# Fitting a nanobody to the toxin RelE

An exposed β-strand offers backbone groups that need hydrogen-bond partners, while helices present mostly side chains, some greasy and some charged. This site on RelE, an addiction module toxin from Hyphomicrobiales, has both, so a binder must satisfy polar groups and cover hydrophobic ones in a single pose.

Target sequence: MPRLVLSRQAARFLEALPTKQARQIAEKIAALAENPDAPASEPLRGYAPMRRLKAGEFRIVFVVEQDVLEIRLIGKRNDDEIYKALARALRK

Starting nanobody: EVQLVESGGGLVQAGGSLRLSCVASGITDRSIMMAWYRQPPGNERDWVATIVGSIAMYADSVKGRFTVSRDNAKNTLYLQMNSLEPEDTATYYCWDDDSNIWGQGTLVTVSS

Predicted structure:
């Protein structure tokens, strides 16, 4: 079982959401921690090895390396800020 | 510096309950995520539960039986373990994301 790590962005996003929505996302994250190869995820184009998982109106960007599952970003499906944050993080 | 000290482990019969505590010292207000892991004898460390603010996440093997909670005023992370099974036997570790520090662990033994 991989170690589950959330980025600070992901953790703060969850903390700010209404409880019901936060629990929906948390259930998806827990399922990833049990089996990171969940068939609902897809490669994040241009950002290998990152993958994206749909969770209703939300998107979860994650990566699995060795024994760590890292939740890199969480955002709404049409939120330009998640894609801008991802681009900034990957530029270093 | 940051230190995490787990306690509350012991020997319990299957079906019983235990409450683990993890007291954190030196931790800052910026710590919003803490977690419990466990290492069964002869096996690797497995994820058990994570809490982010008030939102808890659980491994399938413990969901419905374990409850993670946090008292920020006391800087203490708790794990309430109910309906314990022999497969829950492990050393339980507390983890804090801000410091990336592990505690030294507390042993839980569940007899059949």
């Amino acid at each position: 079982m991989p170690r589950l790590v959330l980025s600070r962005q992901a953790a703060r996003f969850l903390e700010a959401l209404p409880t019901k929505q936060a629990r929906q996302i948390a259930e998806k994250i827990a399922a990833l921690a049990e089996n990171p190869d969940a068939p609902a995820s897809e490669p994040l184009r241009g950002y290998a090895p990152m993958r994206r998982l749909k969770a209703g109106e939300f998107r979860i960007v994650f990566v699995v390396e060795q024994d760590v599952l890292e939740i890199r970003l969480i955002g709404k499906r049409n939120d330009d800020e998640i894609y801008k944050a991802l681009a900034r993080a990957l530029r270093k | 510096e940051v230190q995490l000290v787990e306690s509350g482990g012991g020997l319990v019969q299957a079906g019983g309950s235990l409450r683990l505590s993890c007291v954190a010292s030196g931790i800052t207000d910026r710590s919003i995520m803490m977690a419990w892991y466990r290492q069964p004898p002869g096996n690797e460390r497995d994820w058990v539960a994570t809490i982010v603010g008030s939102i808890a996440m659980y491994a399938d093997s413990v969901k419905g039986r374990f409850t993670v909670s946090r008292d920020n005023a006391k800087n203490t992370l708790y794990l309430q373990m109910n309906s314990l099974e022999p497969e829950d036997t492990a050393t339980y570790y507390c983890w804090d994301d801000d410091s990336n520090i592990w505690g030294q662990g507390t042993l839980v033994t569940v007899s059949s």

All structures here are computed, and each verdict on binding is a prediction from a modeled interface, with nothing measured. Residues are numbered sequentially along each chain, not by an antibody scheme.

The starting nanobody meets the target's strand (R3 to L6) and helices with both its framework and its CDR loops. Every mutation is in the nanobody, and each mutant is built on and compared with the best so far, called the working design.

## Mutant 1

G53->T + A59->Y brings a large predicted loss. The original CDR2 residues only graze the target's E15 and E34, respectively, and with both enlarged the complex cannot be modeled reliably. Crowding is possible, but neither mutation can be singled out.

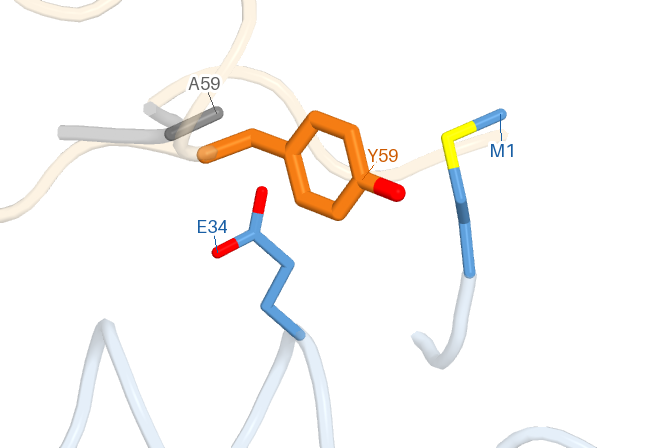
A59->Y near the target's M1 and E34, with the old side chain gray, the new one orange and target residues blue. Each close-up shows one of several predicted models, with close polar atoms joined by dashes; the text counts only contacts that most of the models share.

## Mutant 2

A56->P + D97->E is predicted to strengthen binding greatly. In CDR3, D97 only brushes the target's L6, whereas E97 rests against V5 and hydrogen-bonds to the L6 backbone. Glutamate's extra methylene plausibly supplies the reach. P56, like the alanine, skims the target's A26, though it may help by stiffening CDR2. Both mutations enter the working design.

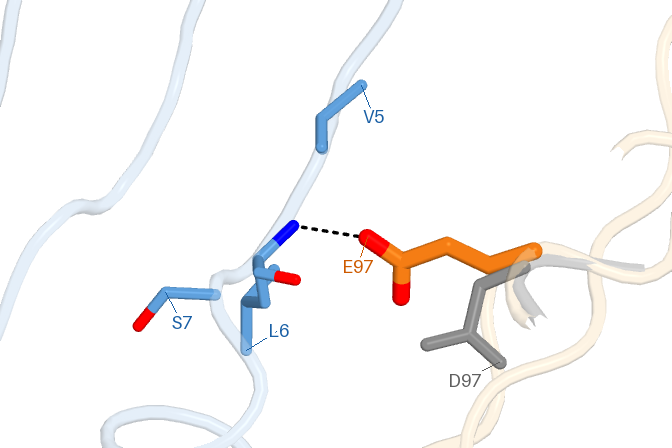
D97->E beside the target's V5, L6 and S7.

## Mutant 3

With D29->F + I55->V, computed binding goes down sharply. Position 29 stays clear of the target. I55 lies against the target's T19 and A22, and the shorter valine trades T19 for L14. Elsewhere, the nanobody's E97 loses its backbone hydrogen bond, which may matter more than the local change.

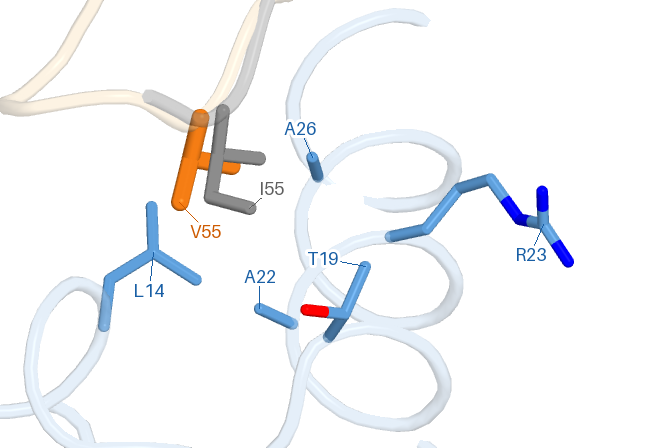
I55->V among the target's L14, T19, A22, R23 and A26.

## Mutant 4

E97->M + D98->Y scores far below the working design. E97 supplied the hydrogen bond to the target's strand, and D98 a salt bridge to its R8. Methionine's side chain cannot replace the first, nor tyrosine the second, and no dependable pose emerges.

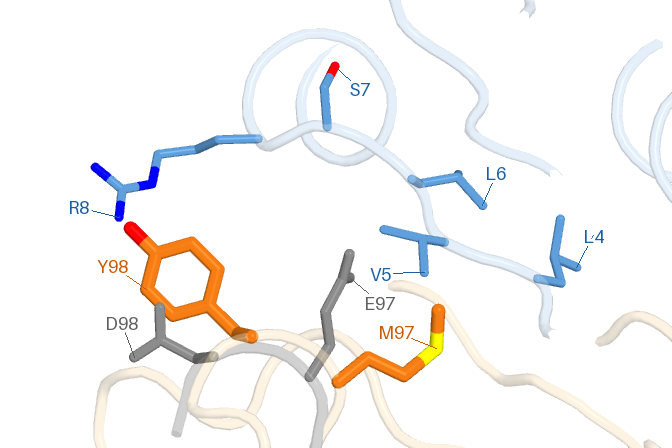
E97->M + D98->Y, overlaid on the earlier pose, with the target's L4 through R8.

## Mutant 5

T50->M + V52->I + D98->L is predicted to weaken binding severely. The nanobody docks differently: position 50 moves from the target's L4 to L6, and position 52 from A11 and L14 to A26 and I29. L98, unable to pair with the target's R8, ends up grazing T19 and R23. The lost charge pair may have helped set the orientation.

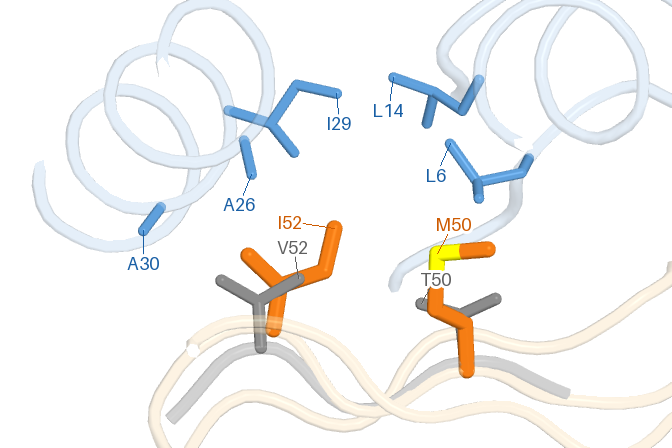
T50->M + V52->I near the target's L6, L14, A26 and I29, with the old binder overlaid on the new pose.

## Mutant 6

M57->W + E97->W gives a steep predicted loss. Flexible M57 lies along the target's A26 and I29, and E97 holds the strand. Rigid indole rings may be too bulky for either spot, but the modeled complex is too uncertain to tell.

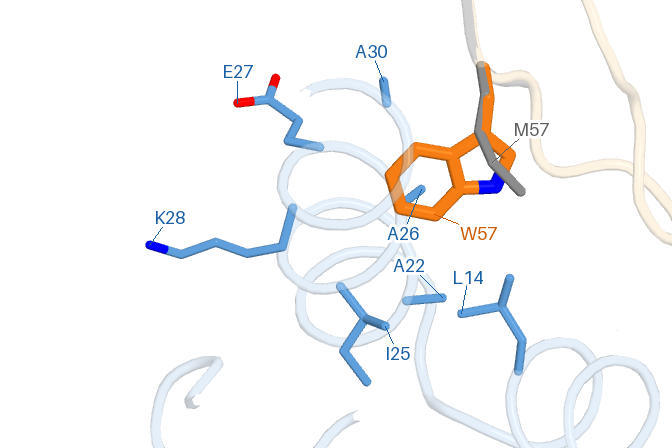
M57->W, overlaid on the earlier pose, near the target's L14, A22, A26 and A30.

## Mutant 7

I32->F alone sends computed binding far down. This CDR1 position keeps its contact with the target's A11 and adds E15, while the nanobody's I55 picks up the target's L14. But E97's hydrogen bond to the strand disappears. The ring may nudge the interface enough to cost more than the added packing returns.

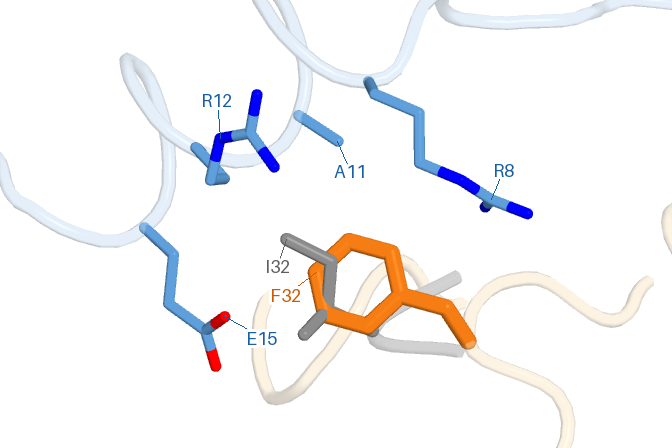
I32->F beside the target's R8, A11, R12 and E15.

## Mutant 8

G53->K + P56->L + A59->M scores below the working design. K53 and M59 make firmer contact than their predecessors, reaching the target's E15 and E34, though the lysine forms no salt bridge. L56 loses the light touch on the target's A26. Again E97's hydrogen bond goes, a possible reason for the drop.

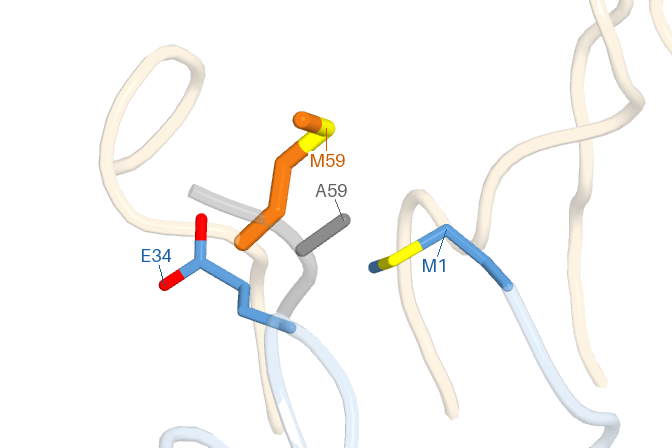
A59->M near the target's M1 and E34.

## Mutant 9

For A59->I + W95->Y + E97->Y, the predicted loss is large. The pose shifts, and Y97 hydrogen-bonds to the target's backbone at L4 instead of L6. Y95 gives up tryptophan's light contact with the strand, the nanobody's M33 leaves the target's V5, and I59 only skims M1 and E34. Where the strand is held seems to matter.

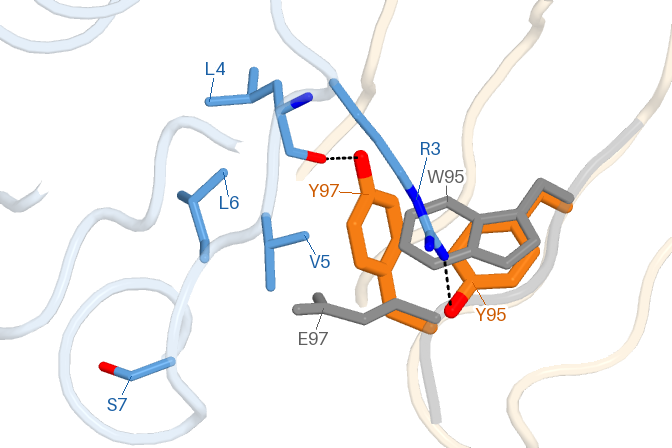
W95->Y + E97->Y along the target's R3 through S7.

## Mutant 10

M57->W + E97->M is predicted to weaken binding greatly, and yields no trustworthy pose. As in mutant 6, it replaces both the methionine on the target's A26 and I29 and the glutamate bonded to L6. W57 is never tried with E97 intact, so its own cost is unknown.

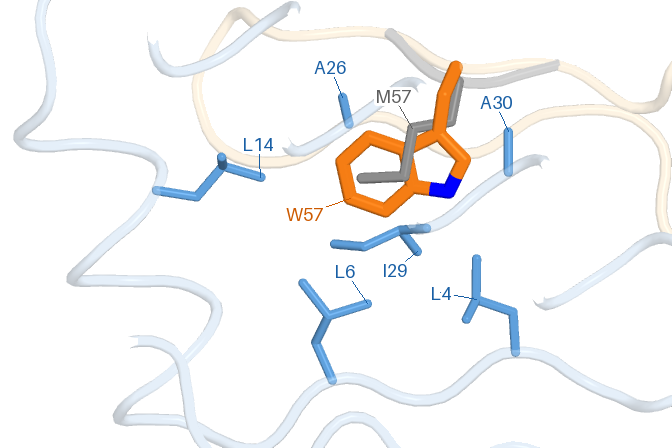
M57->W, overlaid on the earlier pose, near the target's L6, L14, A26 and I29.

## Mutant 11

M33->A delivers a predicted gain. Methionine presses against the target's V5 and L6, and alanine makes no lasting contact. Yet other nanobody residues engage: R30 makes a backbone hydrogen bond to the target's R8, I32 leans on that same arginine, and T50 meets L4. Removing bulk apparently lets the surfaces settle together. A33 joins the working design.

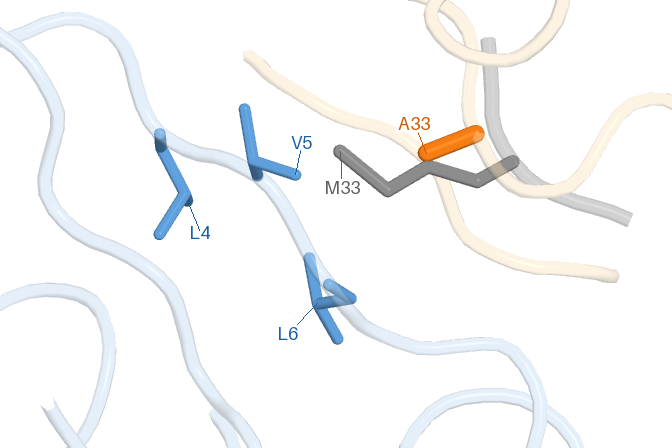
M33->A opposite the target's L4, V5 and L6.

## Mutant 12

Computed binding goes up with D29->F + I55->L + E97->Q. Where I55 now touches only the target's A22, leucine spreads over L14, A22, R23 and A26. Q97 packs less against the target's L6 but keeps V5 and the backbone hydrogen bond, so that bond needs no charge. F29 remains out of contact.

Elsewhere, the nanobody's R30 loses its hydrogen bond, and its D60 no longer sits close to the like-charged E34 of the target. Leucine's fit is a plausible but unisolated cause of the gain. All three mutations are carried forward.

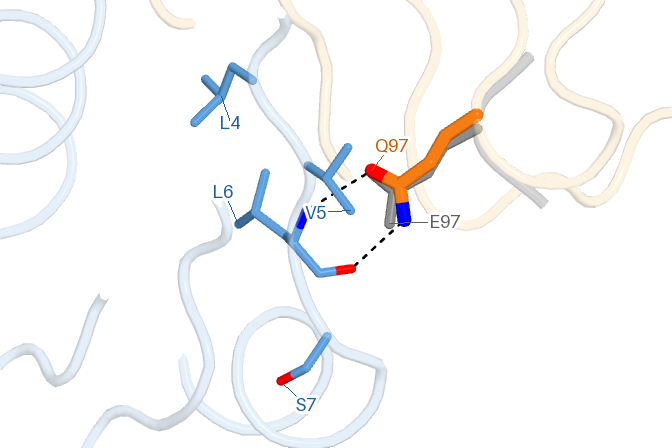
E97->Q beside the target's L4 through S7.

## Mutant 13

S54->K + L55->V + P56->A scores about level with the working design, which stays as it is. Valine keeps the target's L14 and A22 but gives up R23 and A26. Position 54 stays out of contact, and position 56 still skims A26. A new backbone hydrogen bond from the nanobody's G53 to the target's E15 may offset the lost packing.

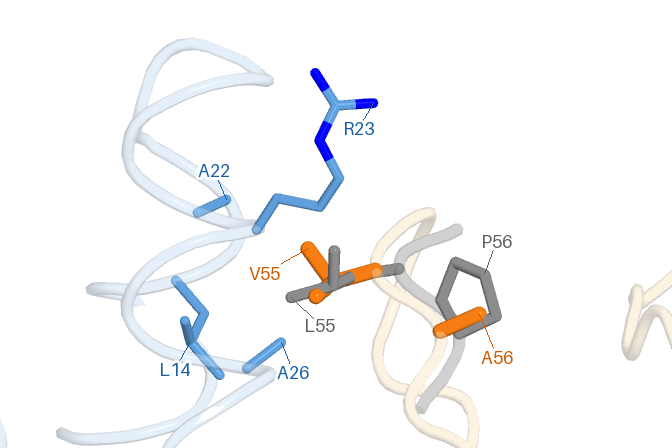
L55->V + P56->A near the target's L14, A22, R23 and A26.

## Mutant 14

I32->L + G53->L brings a heavy predicted loss. L32 keeps the target's R8 and adds A11, while L53 covers A11 and E15, which glycine hardly reaches. These added contacts do not explain the result.

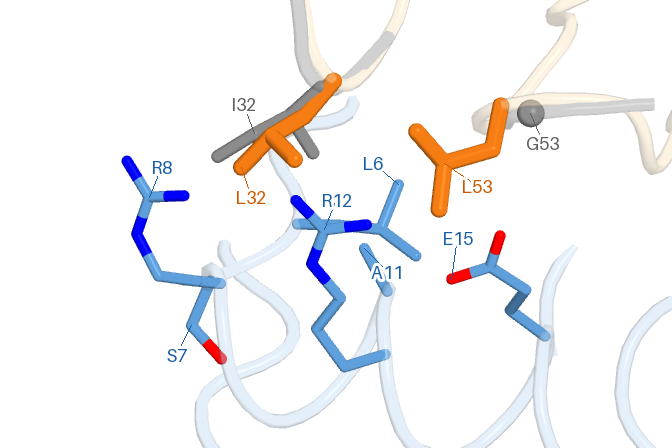
I32->L + G53->L facing the target's R8, A11, R12 and E15.

## Mutant 15

I32->Y + G53->F + L55->F leaves computed binding essentially unchanged. Y32 extends from the target's R8 to S7 and A11, and hydrogen-bonds to the L6 and R8 backbone. F53 covers the target's R8, A11, R12 and E15, while F55 loses R23. The nanobody's M57 adds the target's L6 and L14.

Against this, the nanobody's T50 leaves L4, its K63 loses a salt bridge to the target's E27, and its D60 again nears E34. The effects appear to cancel, and the working design stands.

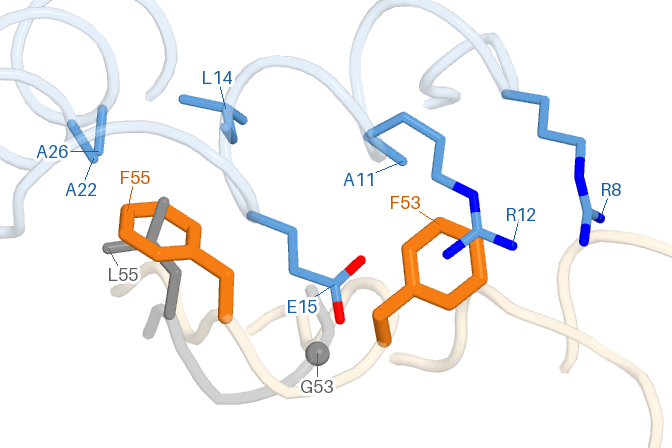
G53->F + L55->F against the target's R8, A11, E15, L14, A22 and A26.

## Mutant 16

T50->R + V52->I + D98->R scores far below the working design, with no reliable pose. T50 sat against the target's L4, and V52 against L6 and A11, a greasy setting for an incoming arginine. R98 also puts a positive charge where aspartate paired with the target's R8. Either clash of chemistry could contribute.

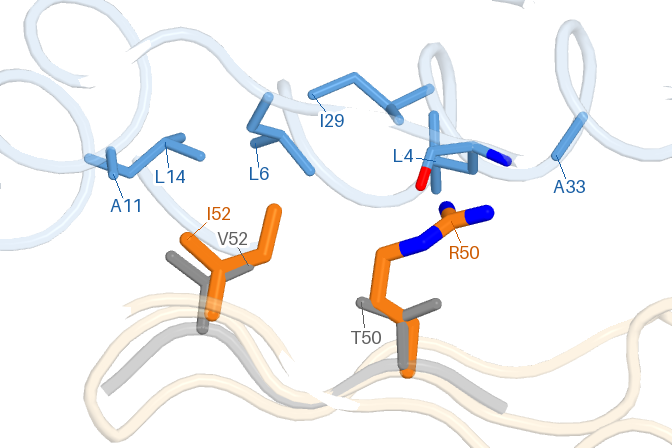
T50->R + V52->I, overlaid on the earlier pose, near the target's L4, L6 and A11.

## What this target wants

The best design is mutant 12, carrying D29->F + M33->A + I55->L + A56->P + D97->Q relative to the start. It scores far above the starting nanobody, and its interface is modeled with confidence.

Final sequence: EVQLVESGGGLVQAGGSLRLSCVASGITFRSIAMAWYRQPPGNERDWVATIVGSLPMYADSVKGRFTVSRDNAKNTLYLQMNSLEPEDTATYYCWDQDSNIWGQGTLVTVSS

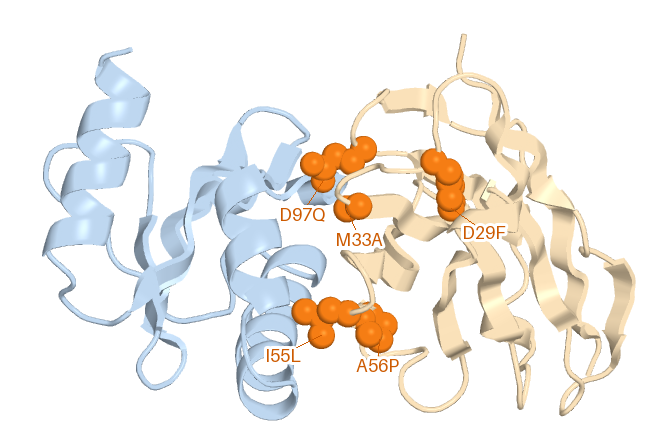
The final complex, with the target pale blue, the nanobody pale orange and side chains that differ from the start as orange spheres.

The predictions favor a polar grip on the target's strand: glutamine or glutamate at nanobody position 97 bonds to the L6 backbone, and Y37 to that of L4. They also favor keeping D98 paired with the target's R8, although D98 is never mutated alone.

Around these bonds, the nanobody's W47, W95 and W102 supply aromatic packing, and T50 and V52 sit compactly against the target's L4, L6 and A11. Leucine at 55 and methionine at 57 cover the helical face, and K63 pairs with the target's E27. At nanobody position 33, small alanine is preferred to methionine.

The models argue against hydrophobic or aromatic replacements at 97, removing the acid at 98, and changes elsewhere that break the bond to the target's L6. Extra bulk at nanobody positions 32 and 53 adds contact, but never produces a predicted gain in the mutants tried.